Our target was an Ltp family lipoprotein from the Terrabacteria group of bacteria.

Target sequence: MANLPTEYKSALNKAYAYSEKMAMSKMGLYNQLTSEYGEKFSPEAAQYAIDNVKADWNSNTLIKARKYQDSMSMSPEAIRDQLTSEYGEKFTQEEADYAIQNLN

Its site combined helical residues, including Tyr18, Lys21, Met22, Lys64, Lys67, Tyr68, Ser71, Met72 and Gln82, with loops carrying Ser35 to Tyr37 and Ser85 to Lys90. We began with a 93-residue helical minibinder that met this surface mainly through its second and third helices.

Starting binder: MKLTVEEIVERLLEKVEKIAGENVEDARGVLLFLYGKSDVATELAEEKGEDLLEFVEKLAKIKVESAKEKGEDYEKIKEILKKAFAELKEELK

Predicted complex (target, then binder):
Amino acid sequence: MANLPTEYKSALNKAYAYSEKMAMSKMGLYNQLTSEYGEKFSPEAAQYAIDNVKADWNSNTLIKARKYQDSMSMSPEAIRDQLTSEYGEKFTQEEADYAIQNLN
Amino acid sequence: MKLTVEEIVERLLEKVEKIAGENVEDARGVLLFLYGKSDVATELAEEKGEDLLEFVEKLAKIKVESAKEKGEDYEKIKEILKKAFAELKEELK
């Protein structure tokens, strides 16, 4: 990381914070980092951050699935749809499969 | 007495469910996404010195802004959510 721009380091730090605190998907994290309503990082800094954050995306997906089940009483099929949808969490299909398989 | 993020979302869901149409499902998806952030949204709003309802609305705008396609459905979803937030703000005056 010897010549990494400061903005890239800042974006990566925020990526870790959002990933841990909000259990976000990779694409949700990118949107949080770049949005004028969010952190306003450049697309390049945000892309670096999501490519380099060492997040457990499967764990994040399961955390969200459990929240939807426990807090919203959603069925597994409704949770799958919410986890992967364009206007929902934007987790991958493989991540959603993992989460649904591990729900109680 | 201030609403929690969960209560804000539940009130918004009620308003959106009264609107007919296909785009209601996607607008509901945005609101459920906000519910998924409820654990930390209050803390983040306080750290930024922002009103909670305004902060939650910003999160909704981030989510809608993330849409891959920005055509007619996107515009309808924006209007549905804008109307729901406006109605909630009016109720809280």
């Amino acid at each position: 990381m010897a010549n990494l721009p400061t903005e890239y380091k800042s974006a990566l730090n925020k990526a870790y914070a959002y990933s841990e605190k909000m259990a976000m998907s990779k694409m949700g994290l990118y949107n949080q980092l770049t949005s004028e309503y969010g952190e306003k990082f450049s697309p390049e800094a945000a892309q670096y951050a999501i490519d380099n954050v060492k997040a457990d995306w499967n764990s994040n997906t399961l955390i969200k699935a459990r929240k939807y089940q426990d807090s919203m009483s959603m069925s597994p099929e409704a949770i799958r749809d919410q986890l992967t949808s364009e206007y929902g969490e934007k987790f991958t299909q493989e991540e959603a499969d993992y989460a649904i398989q591990n729900l109680n | 007495m201030k609403l929690t993020v969960e209560e804000i979302v539940e009130r918004l869901l009620e308003k959106v469910e009264k609107i007919a149409g296909e785009n209601v499902e996607d607008a509901r998806g945005v609101l459920l996404f906000l519910y998924g952030k409820s654990d930390v949204a209050t803390e983040l709003a306080e750290e930024k010195g922002e009103d909670l309802l305004e902060f939650v609305e910003k999160l909704a705008k981030i989510k809608v802004e993330s849409a891959k396609e920005k055509g007619e459905d996107y515009e309808k979803i924006k209007e549905i959510l804008k109307k729901a937030f406006a109605e909630l703000k009016e109720e809280l005056k």

Every structure and binding outcome here came from computation, and nothing was measured. Each variant was built on the best design so far, the incumbent, and compared with it. Substitutions always refer to the binder.

## Variant 1: K58L/A67R

Binder Lys58, in helix 3, rested against the target's Tyr37, while Ala67, in the following loop, lay against target Tyr87. The prediction for K58L/A67R was that binding went sharply down. No reliable pose emerged, so we could neither inspect new contacts nor divide the blame. The starting design stayed.

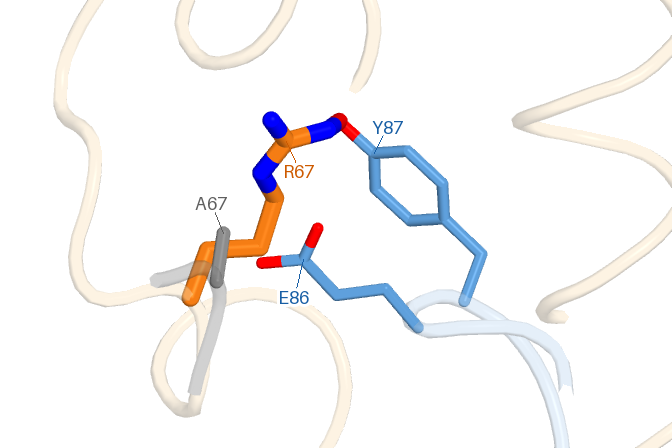
A67R near target Glu86 and Tyr87, with the old side chain gray, the new one orange and target residues blue, as in all close-ups. Here and below, any dashes link polar atoms that lie close in one sampled model; the discussion ignores those that don't recur across predictions.

## Variant 2: G29A/Y35W

In helix 2, binder Gly29 made a backbone hydrogen bond to target Gln82, and Tyr35 lay across target Lys67, Ser71 and Met72. Under G29A/Y35W, the modelled interface became much stronger, and we carried both forward.

Ala29 kept the bond and added contact with target Tyr87. Trp35 retained tyrosine's partners and also reached target Tyr68. The extra methyl and broader ring probably buried more nonpolar surface, though their shares could not be separated.

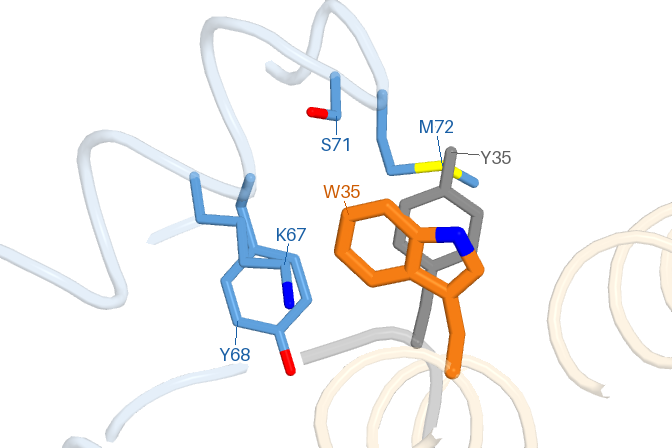
Y35W with target Lys67, Tyr68, Ser71 and Met72.

## Variant 3: L13I/D73P

Binder Leu13, in helix 1, only grazed target Met72, and Asp73, in helix 4, had no lasting target contact. The model suggested that L13I/D73P left affinity lower than before, so the incumbent held. Neither new residue engaged the target steadily. The contacts offered little explanation, although proline or a β-branched side chain can unsettle a helix.

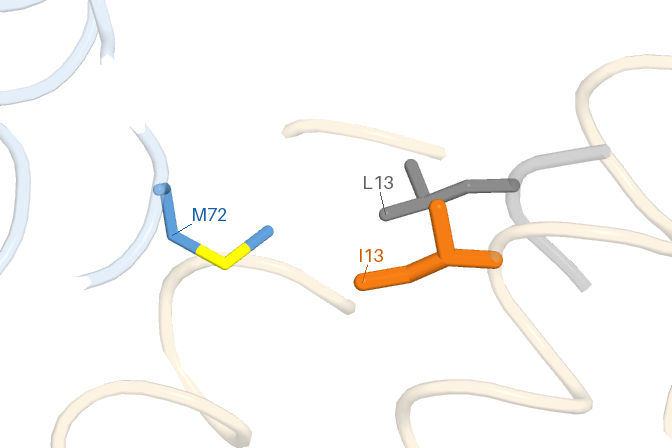
L13I beside target Met72.

## Variant 4: D73E

Here the same non-contacting binder aspartate was lengthened by a methylene. Our model estimated that D73E diminished binding, and it was dropped. Glu73 also stayed clear of the target. Contacts appeared elsewhere, including binder Val40 with target Lys21, but they did not explain the decline.

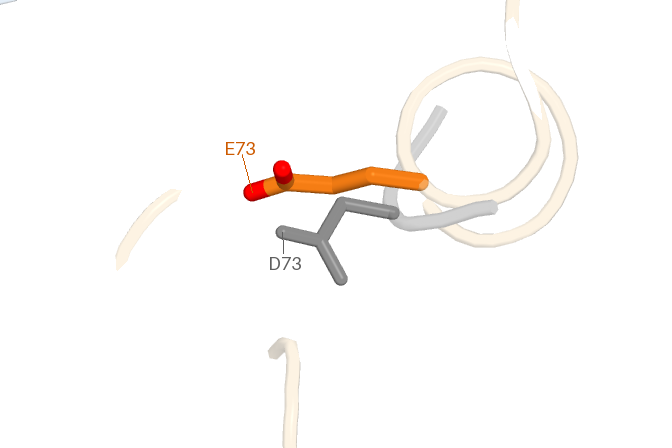
D73E, with no target residue close enough to draw.

## Variant 5: A67Y

Binder Ala67, the loop residue against target Tyr87, became tyrosine. Predicted engagement of the target waned greatly, and alanine stayed.

The new ring touched target Glu86, Tyr87 and Lys90, hydrogen-bonding to the Glu86 backbone and to Lys90. Yet binder Trp35 lost target Tyr68. Accommodating a bulky residue here may have disturbed the fit farther away.

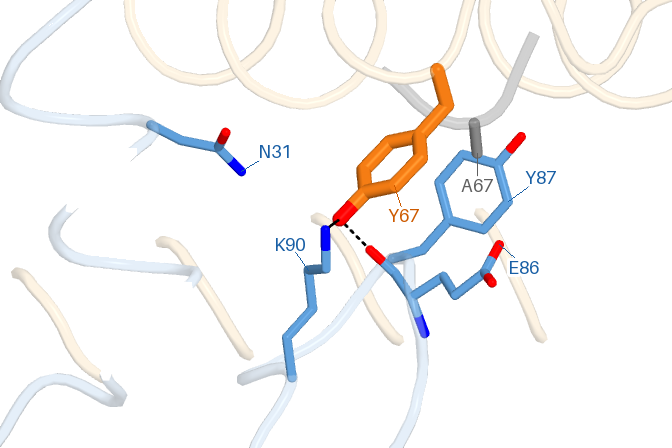
A67Y among target Asn31, Glu86, Tyr87 and Lys90.

## Variant 6: A29W/Y74V

Binder Ala29 bonded through its backbone to target Gln82 and touched Tyr87, which binder Tyr74, in helix 4, merely brushed. Computed affinity after A29W/Y74V stood far below the incumbent's, and neither was kept.

Trp29 spread over target Gln82, Ser85 and Tyr87, while Val74 remained marginal. Binder Trp35, however, lost target Lys67 and Tyr68. The added indole may have wedged helix 2 away, or the smaller residue at 74 may have weakened the binder's own packing.

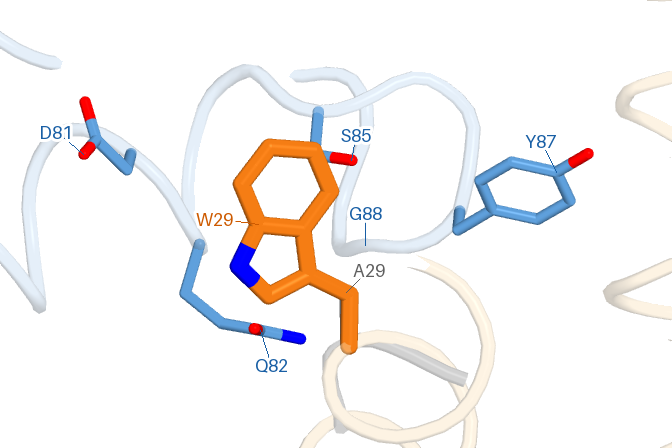
A29W with target Asp81, Gln82, Ser85, Tyr87 and Gly88.

## Variant 7: A67E

This substitution put an acid in place of binder Ala67, next to target Tyr87. The computed call was that binding fell steeply, so we retained alanine.

Glu67 contacted target Glu86 and Tyr87 and formed a salt bridge with Lys90, while binder Lys37 lost a hydrogen bond to target Gln32. With tyrosine also faring badly, limited room seemed a likelier explanation than charge alone.

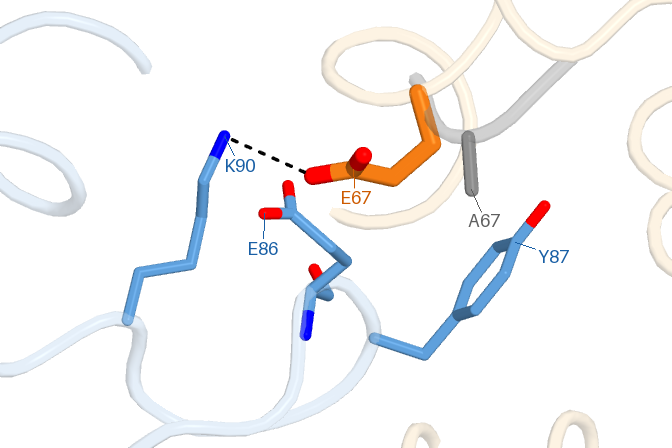
A67E with target Glu86, Tyr87 and Lys90.

## Variant 8: E43D/I77V

Binder Glu43, in helix 2, formed a salt bridge with target Lys21, and Ile77, in helix 4, leaned on target Tyr87. Under E43D/I77V, the predicted interface became weaker, and the incumbent remained.

Val77 still reached Tyr87, but Asp43 lost the bridge. The pose shifted, taking binder Trp35 off target Lys67 and Tyr68. Aspartate was plausibly too short, although it was not tested alone.

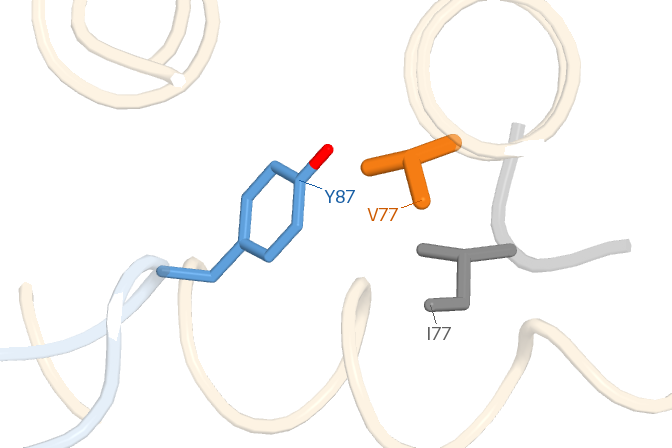
I77V against target Tyr87.

## Variant 9: L32V/E43K

Binder Leu32, in helix 2, nestled against target Met72, Met74 and Gln82, with a backbone hydrogen bond to Tyr68. Binder Glu43 paired with target Lys21. The model suggested that L32V/E43K left affinity much lower, and both were discarded.

Val32 touched target Tyr68 but lost that bond and Met74, while Lys43 found no steady partner. Either the shorter hydrophobic reach or the reversed charge could have been responsible.

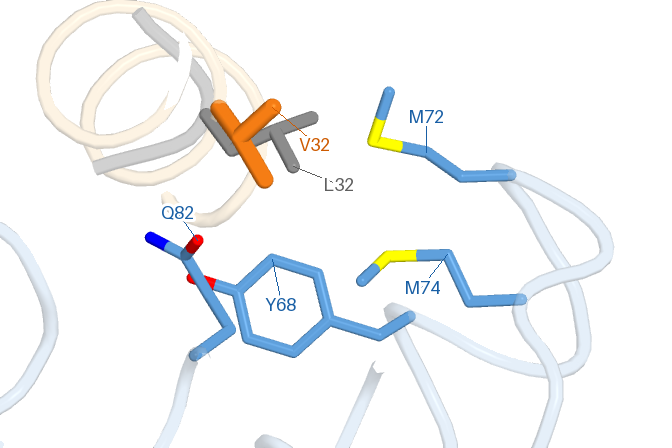
L32V with target Tyr68, Met72, Met74 and Gln82.

## Variant 10: K37Q/I62E

Binder Lys37, in helix 2, touched target Met22 and hydrogen-bonded to Gln32. Binder Ile62, in helix 3, sat against target Tyr37. Our model estimated that K37Q/I62E boosted binding, making this the new incumbent.

Gln37 made only glancing contacts. Glu62 kept target Tyr37 and added hydrogen bonds to Ser35 and the Glu36 backbone. A carboxylate seemed suited to this polar loop, though removing a positive charge near target Lys64 may also have helped.

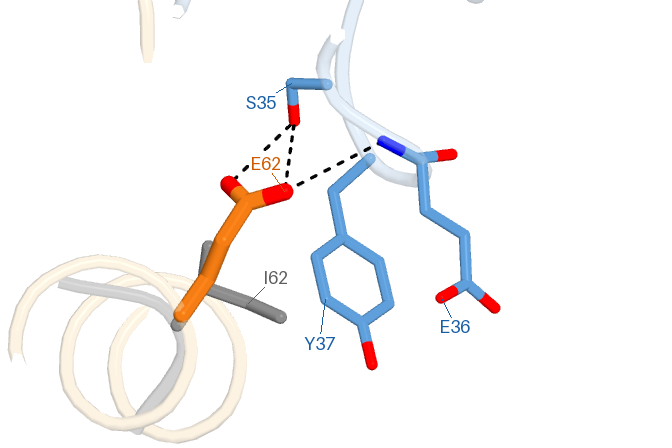
I62E with target Ser35, Glu36 and Tyr37.

## Variant 11: A67V

Binder Ala67, by now touching target Glu86 as well as Tyr87, became valine. Modelled engagement persisted essentially unchanged, and we kept alanine. Val67 had the same partners, suggesting that the position tolerated modest growth without rewarding it.

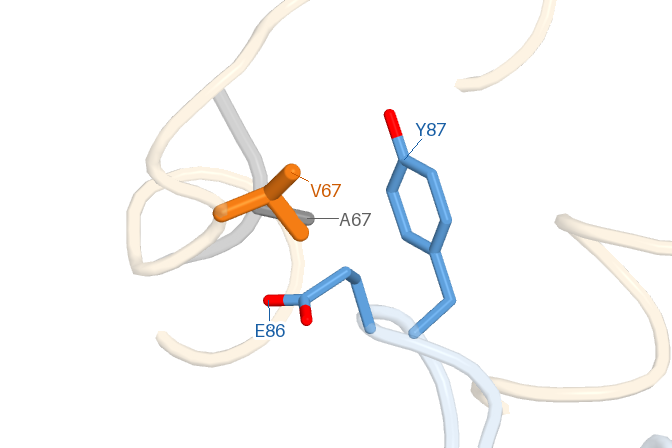
A67V beside target Glu86 and Tyr87.

## Variant 12: K63Q

Binder Lys63, in helix 3, lay along target Tyr87 and Gly88 and hydrogen-bonded to the Gly88 backbone. Predicted affinity after K63Q stood above the incumbent's, and glutamine was carried forward.

Gln63 bonded to the backbones of both residues, and binder Ser66 gained hydrogen bonds with target Lys90. An amide can both donate and accept, which probably suited this exposed backbone. It also removed a positive charge from the neighbourhood of Lys90.

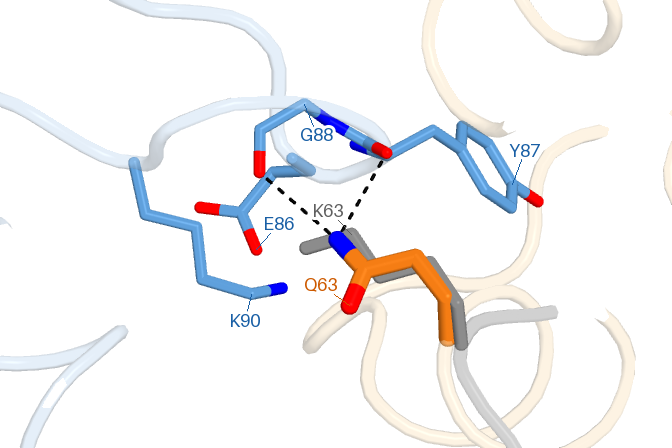
K63Q with target Glu86, Tyr87, Gly88 and Lys90.

## Variant 13: A29L/W35F

Binder Ala29 met target Gln82 and Tyr87, while Trp35 covered target Lys67, Tyr68, Ser71 and Met72. The prediction for A29L/W35F was that binding stayed about flat, so the incumbent held.

Leu29 added contact with target Gln82 and Ser85. Phe35 gave up Tyr68 but made a backbone hydrogen bond to Lys67, and binder Glu62 lost its bond to target Glu36. Gains and losses may have cancelled, or both substitutions may simply have been tolerated.

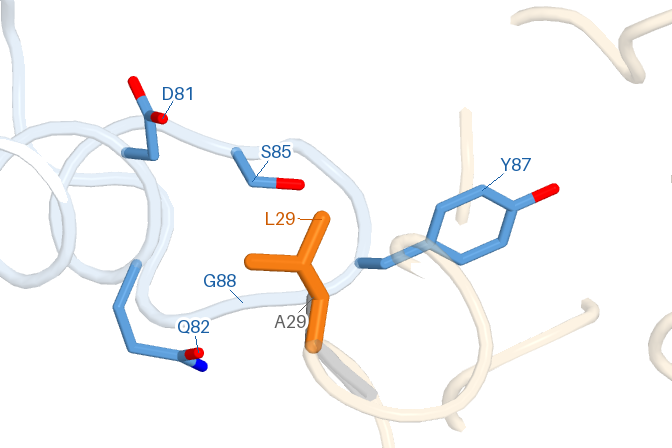
A29L with target Asp81, Gln82, Ser85, Tyr87 and Gly88.

## Variant 14: V30H/E62N/Q63L/K68R

Binder Val30 touched target Tyr87, and Glu62 held the target's Ser35 to Tyr37 loop. Binder Gln63 and Lys68 hydrogen-bonded to the target backbone between Glu86 and Gly88. Under these substitutions, the computed interface became far weaker, and none survived.

His30 made a backbone bond with target Tyr87, and Asn62 bonded to target Gln32 and Ser35 but left Glu36 and Tyr37. Leu63 kept only its packing on Tyr87, and Arg68 lost steady contact. Loosening both target loops together probably mattered.

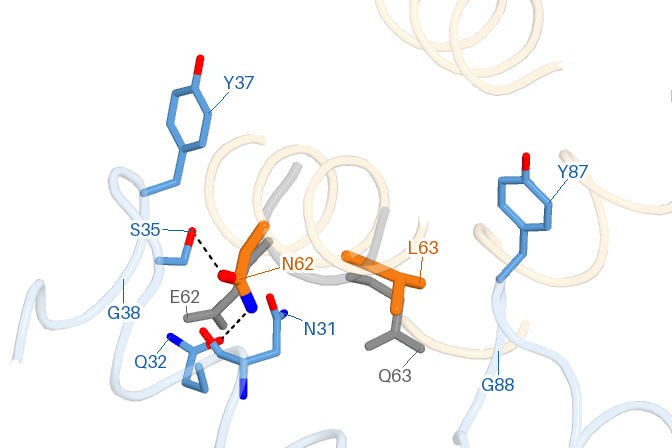
E62N and Q63L, with the old binder laid onto the new pose, near target Asn31, Gln32, Ser35, Tyr37, Gly38, Tyr87 and Gly88.

## Variant 15: W35N/V40A/A67R/E69K

Binder Trp35 covered the target patch around Tyr68, and Val40 touched target Tyr18 and Met22. In the binder's loop, Ala67 met target Glu86 and Tyr87, and Glu69 skimmed Tyr87. The model suggested that this set left affinity far lower, so we set it aside.

Asn35 bonded to target Ser71 and touched Met72 but lost Lys67 and Tyr68. Ala40 lost target Tyr18, Arg67 kept alanine's partners, and Lys69 had none. Reduced nonpolar coverage was a likely cost, perhaps compounded by bulk at 67.

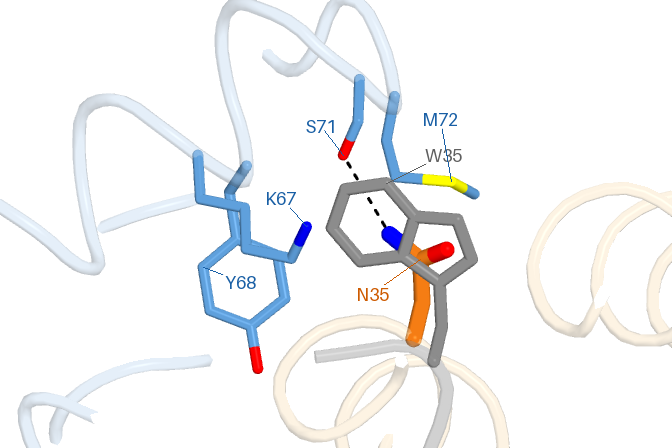
W35N with target Lys67, Tyr68, Ser71 and Met72.

## Variant 16: L44Q

Binder Leu44, in helix 2, lightly brushed target Gln32, Tyr37 and Gly38. Our model estimated that L44Q did not appreciably change binding, and leucine stayed. Gln44 hydrogen-bonded to the target's Tyr37 backbone, perhaps just repaying the cost of shedding water from its amide.

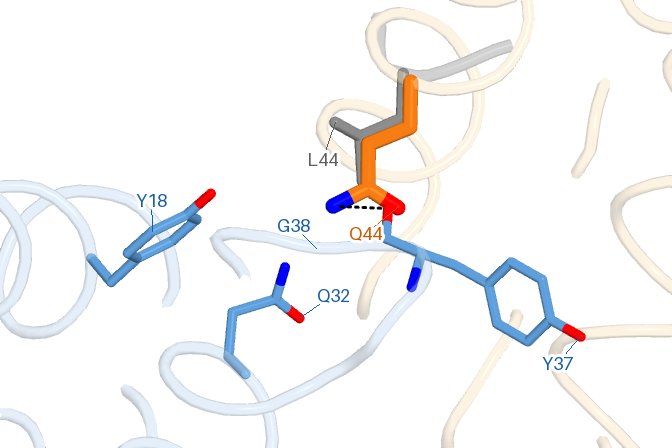
L44Q near target Tyr18, Gln32, Tyr37 and Gly38.

## Variant 17: G36S/V40L/D73K/I77V

Binder Gly36 made a backbone bond to target Lys67, and Val40 touched target Tyr18 and Met22. Binder Asp73 had no steady partner, and Ile77 met target Tyr87. Predicted engagement by this variant intensified, and it became the incumbent.

Ser36 kept the backbone bond, added hydrogen bonds to target Lys64 and Glu89, and packed against Lys64 and Tyr68. Lys73 reached target Tyr87, while Leu40 and Val77 kept their predecessors' partners. The small hydroxyl was an appealing explanation, but no substitution was isolated, and I77V had also appeared in a losing pair.

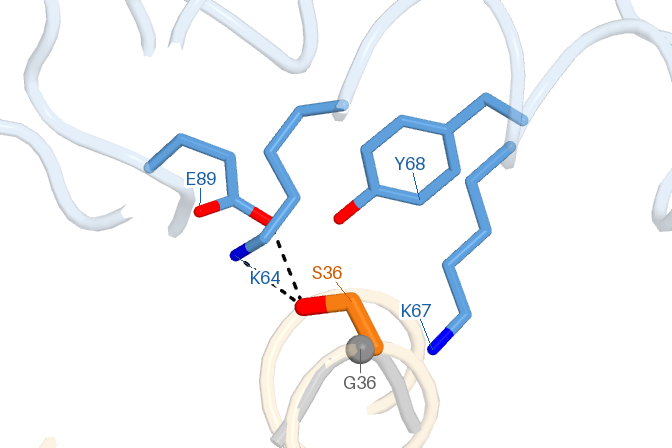
G36S with target Lys64, Lys67, Tyr68 and Glu89.

## Variant 18: A29G/L40D/F55A/E62P

Binder Ala29 met target Gln82 and Tyr87, and Leu40 covered target Tyr18 and Met22. Binder Phe55 rested on target Tyr37, whose loop Glu62 hydrogen-bonded. Modelled affinity afterwards stood far below the incumbent's, and all were rejected.

Gly29 lost Tyr87, Asp40 traded its nonpolar partners for target Lys21, and Ala55 lost contact. Pro62 touched Tyr37 without glutamate's hydrogen bonds and may have distorted helix 3. Any of these could have contributed.

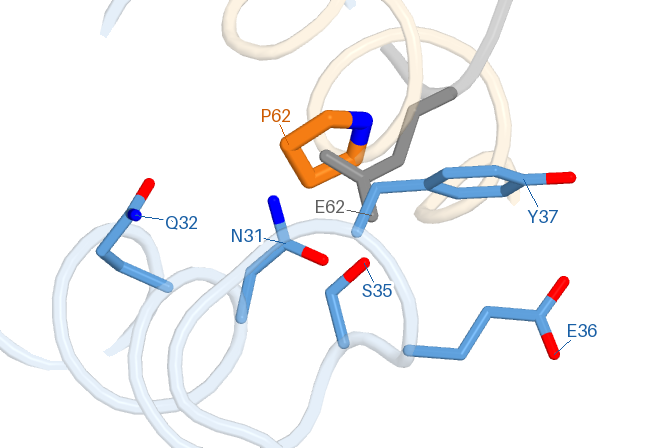
E62P near target Asn31, Gln32, Ser35, Glu36 and Tyr37.

## The resulting design

The best design overall was variant 17, carrying G29A/Y35W/G36S/K37Q/V40L/I62E/K63Q/D73K/I77V. It was predicted to bind far better than the start, with a confidently modelled interface.

Final binder: MKLTVEEIVERLLEKVEKIAGENVEDARAVLLFLWSQSDLATELAEEKGEDLLEFVEKLAKEQVESAKEKGEKYEKVKEILKKAFAELKEELK

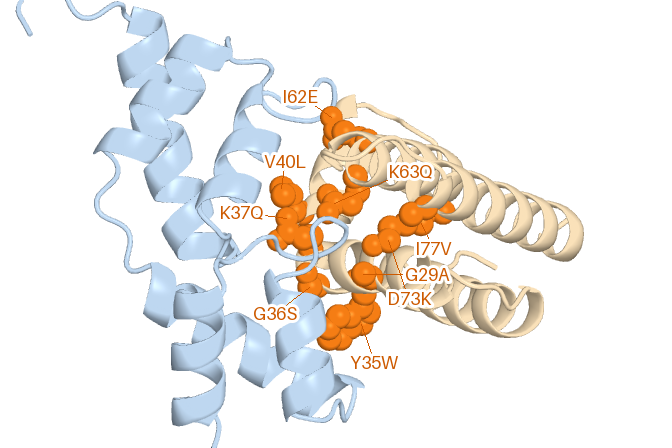
The final complex, with the target pale blue, the binder pale orange and side chains that differ from the start as orange spheres.

## What this target wants

Along binder helix 2, the predictions favored nonpolar coverage: alanine at 29 against target Tyr87, leucine at 32 by Met74 and Gln82, an aromatic at 35 over Lys67 to Met72, and an aliphatic residue at 40 on Tyr18 and Met22. They also favored serine at 36 and glutamine at 37 near target Lys64, and glutamate at 43 reaching Lys21.

On helix 3, they favored hydrogen-bonding side chains facing the target's loops: glutamate at 62 for Ser35 and Glu36, and glutamine at 63 for the Tyr87 and Gly88 backbone. Binder Phe55 and Lys58 supplied packing against target Tyr37. Of the substitutions kept, only K63Q earned its credit alone.

The predictions argued against large or charged residues at binder position 67 and, less certainly, against tryptophan at 29, shrinking the side chains at 32, 35, 40 or 55, and proline within helices. New local bonds were no guarantee of a better design, particularly when binder Trp35 lost its hold on target Tyr68.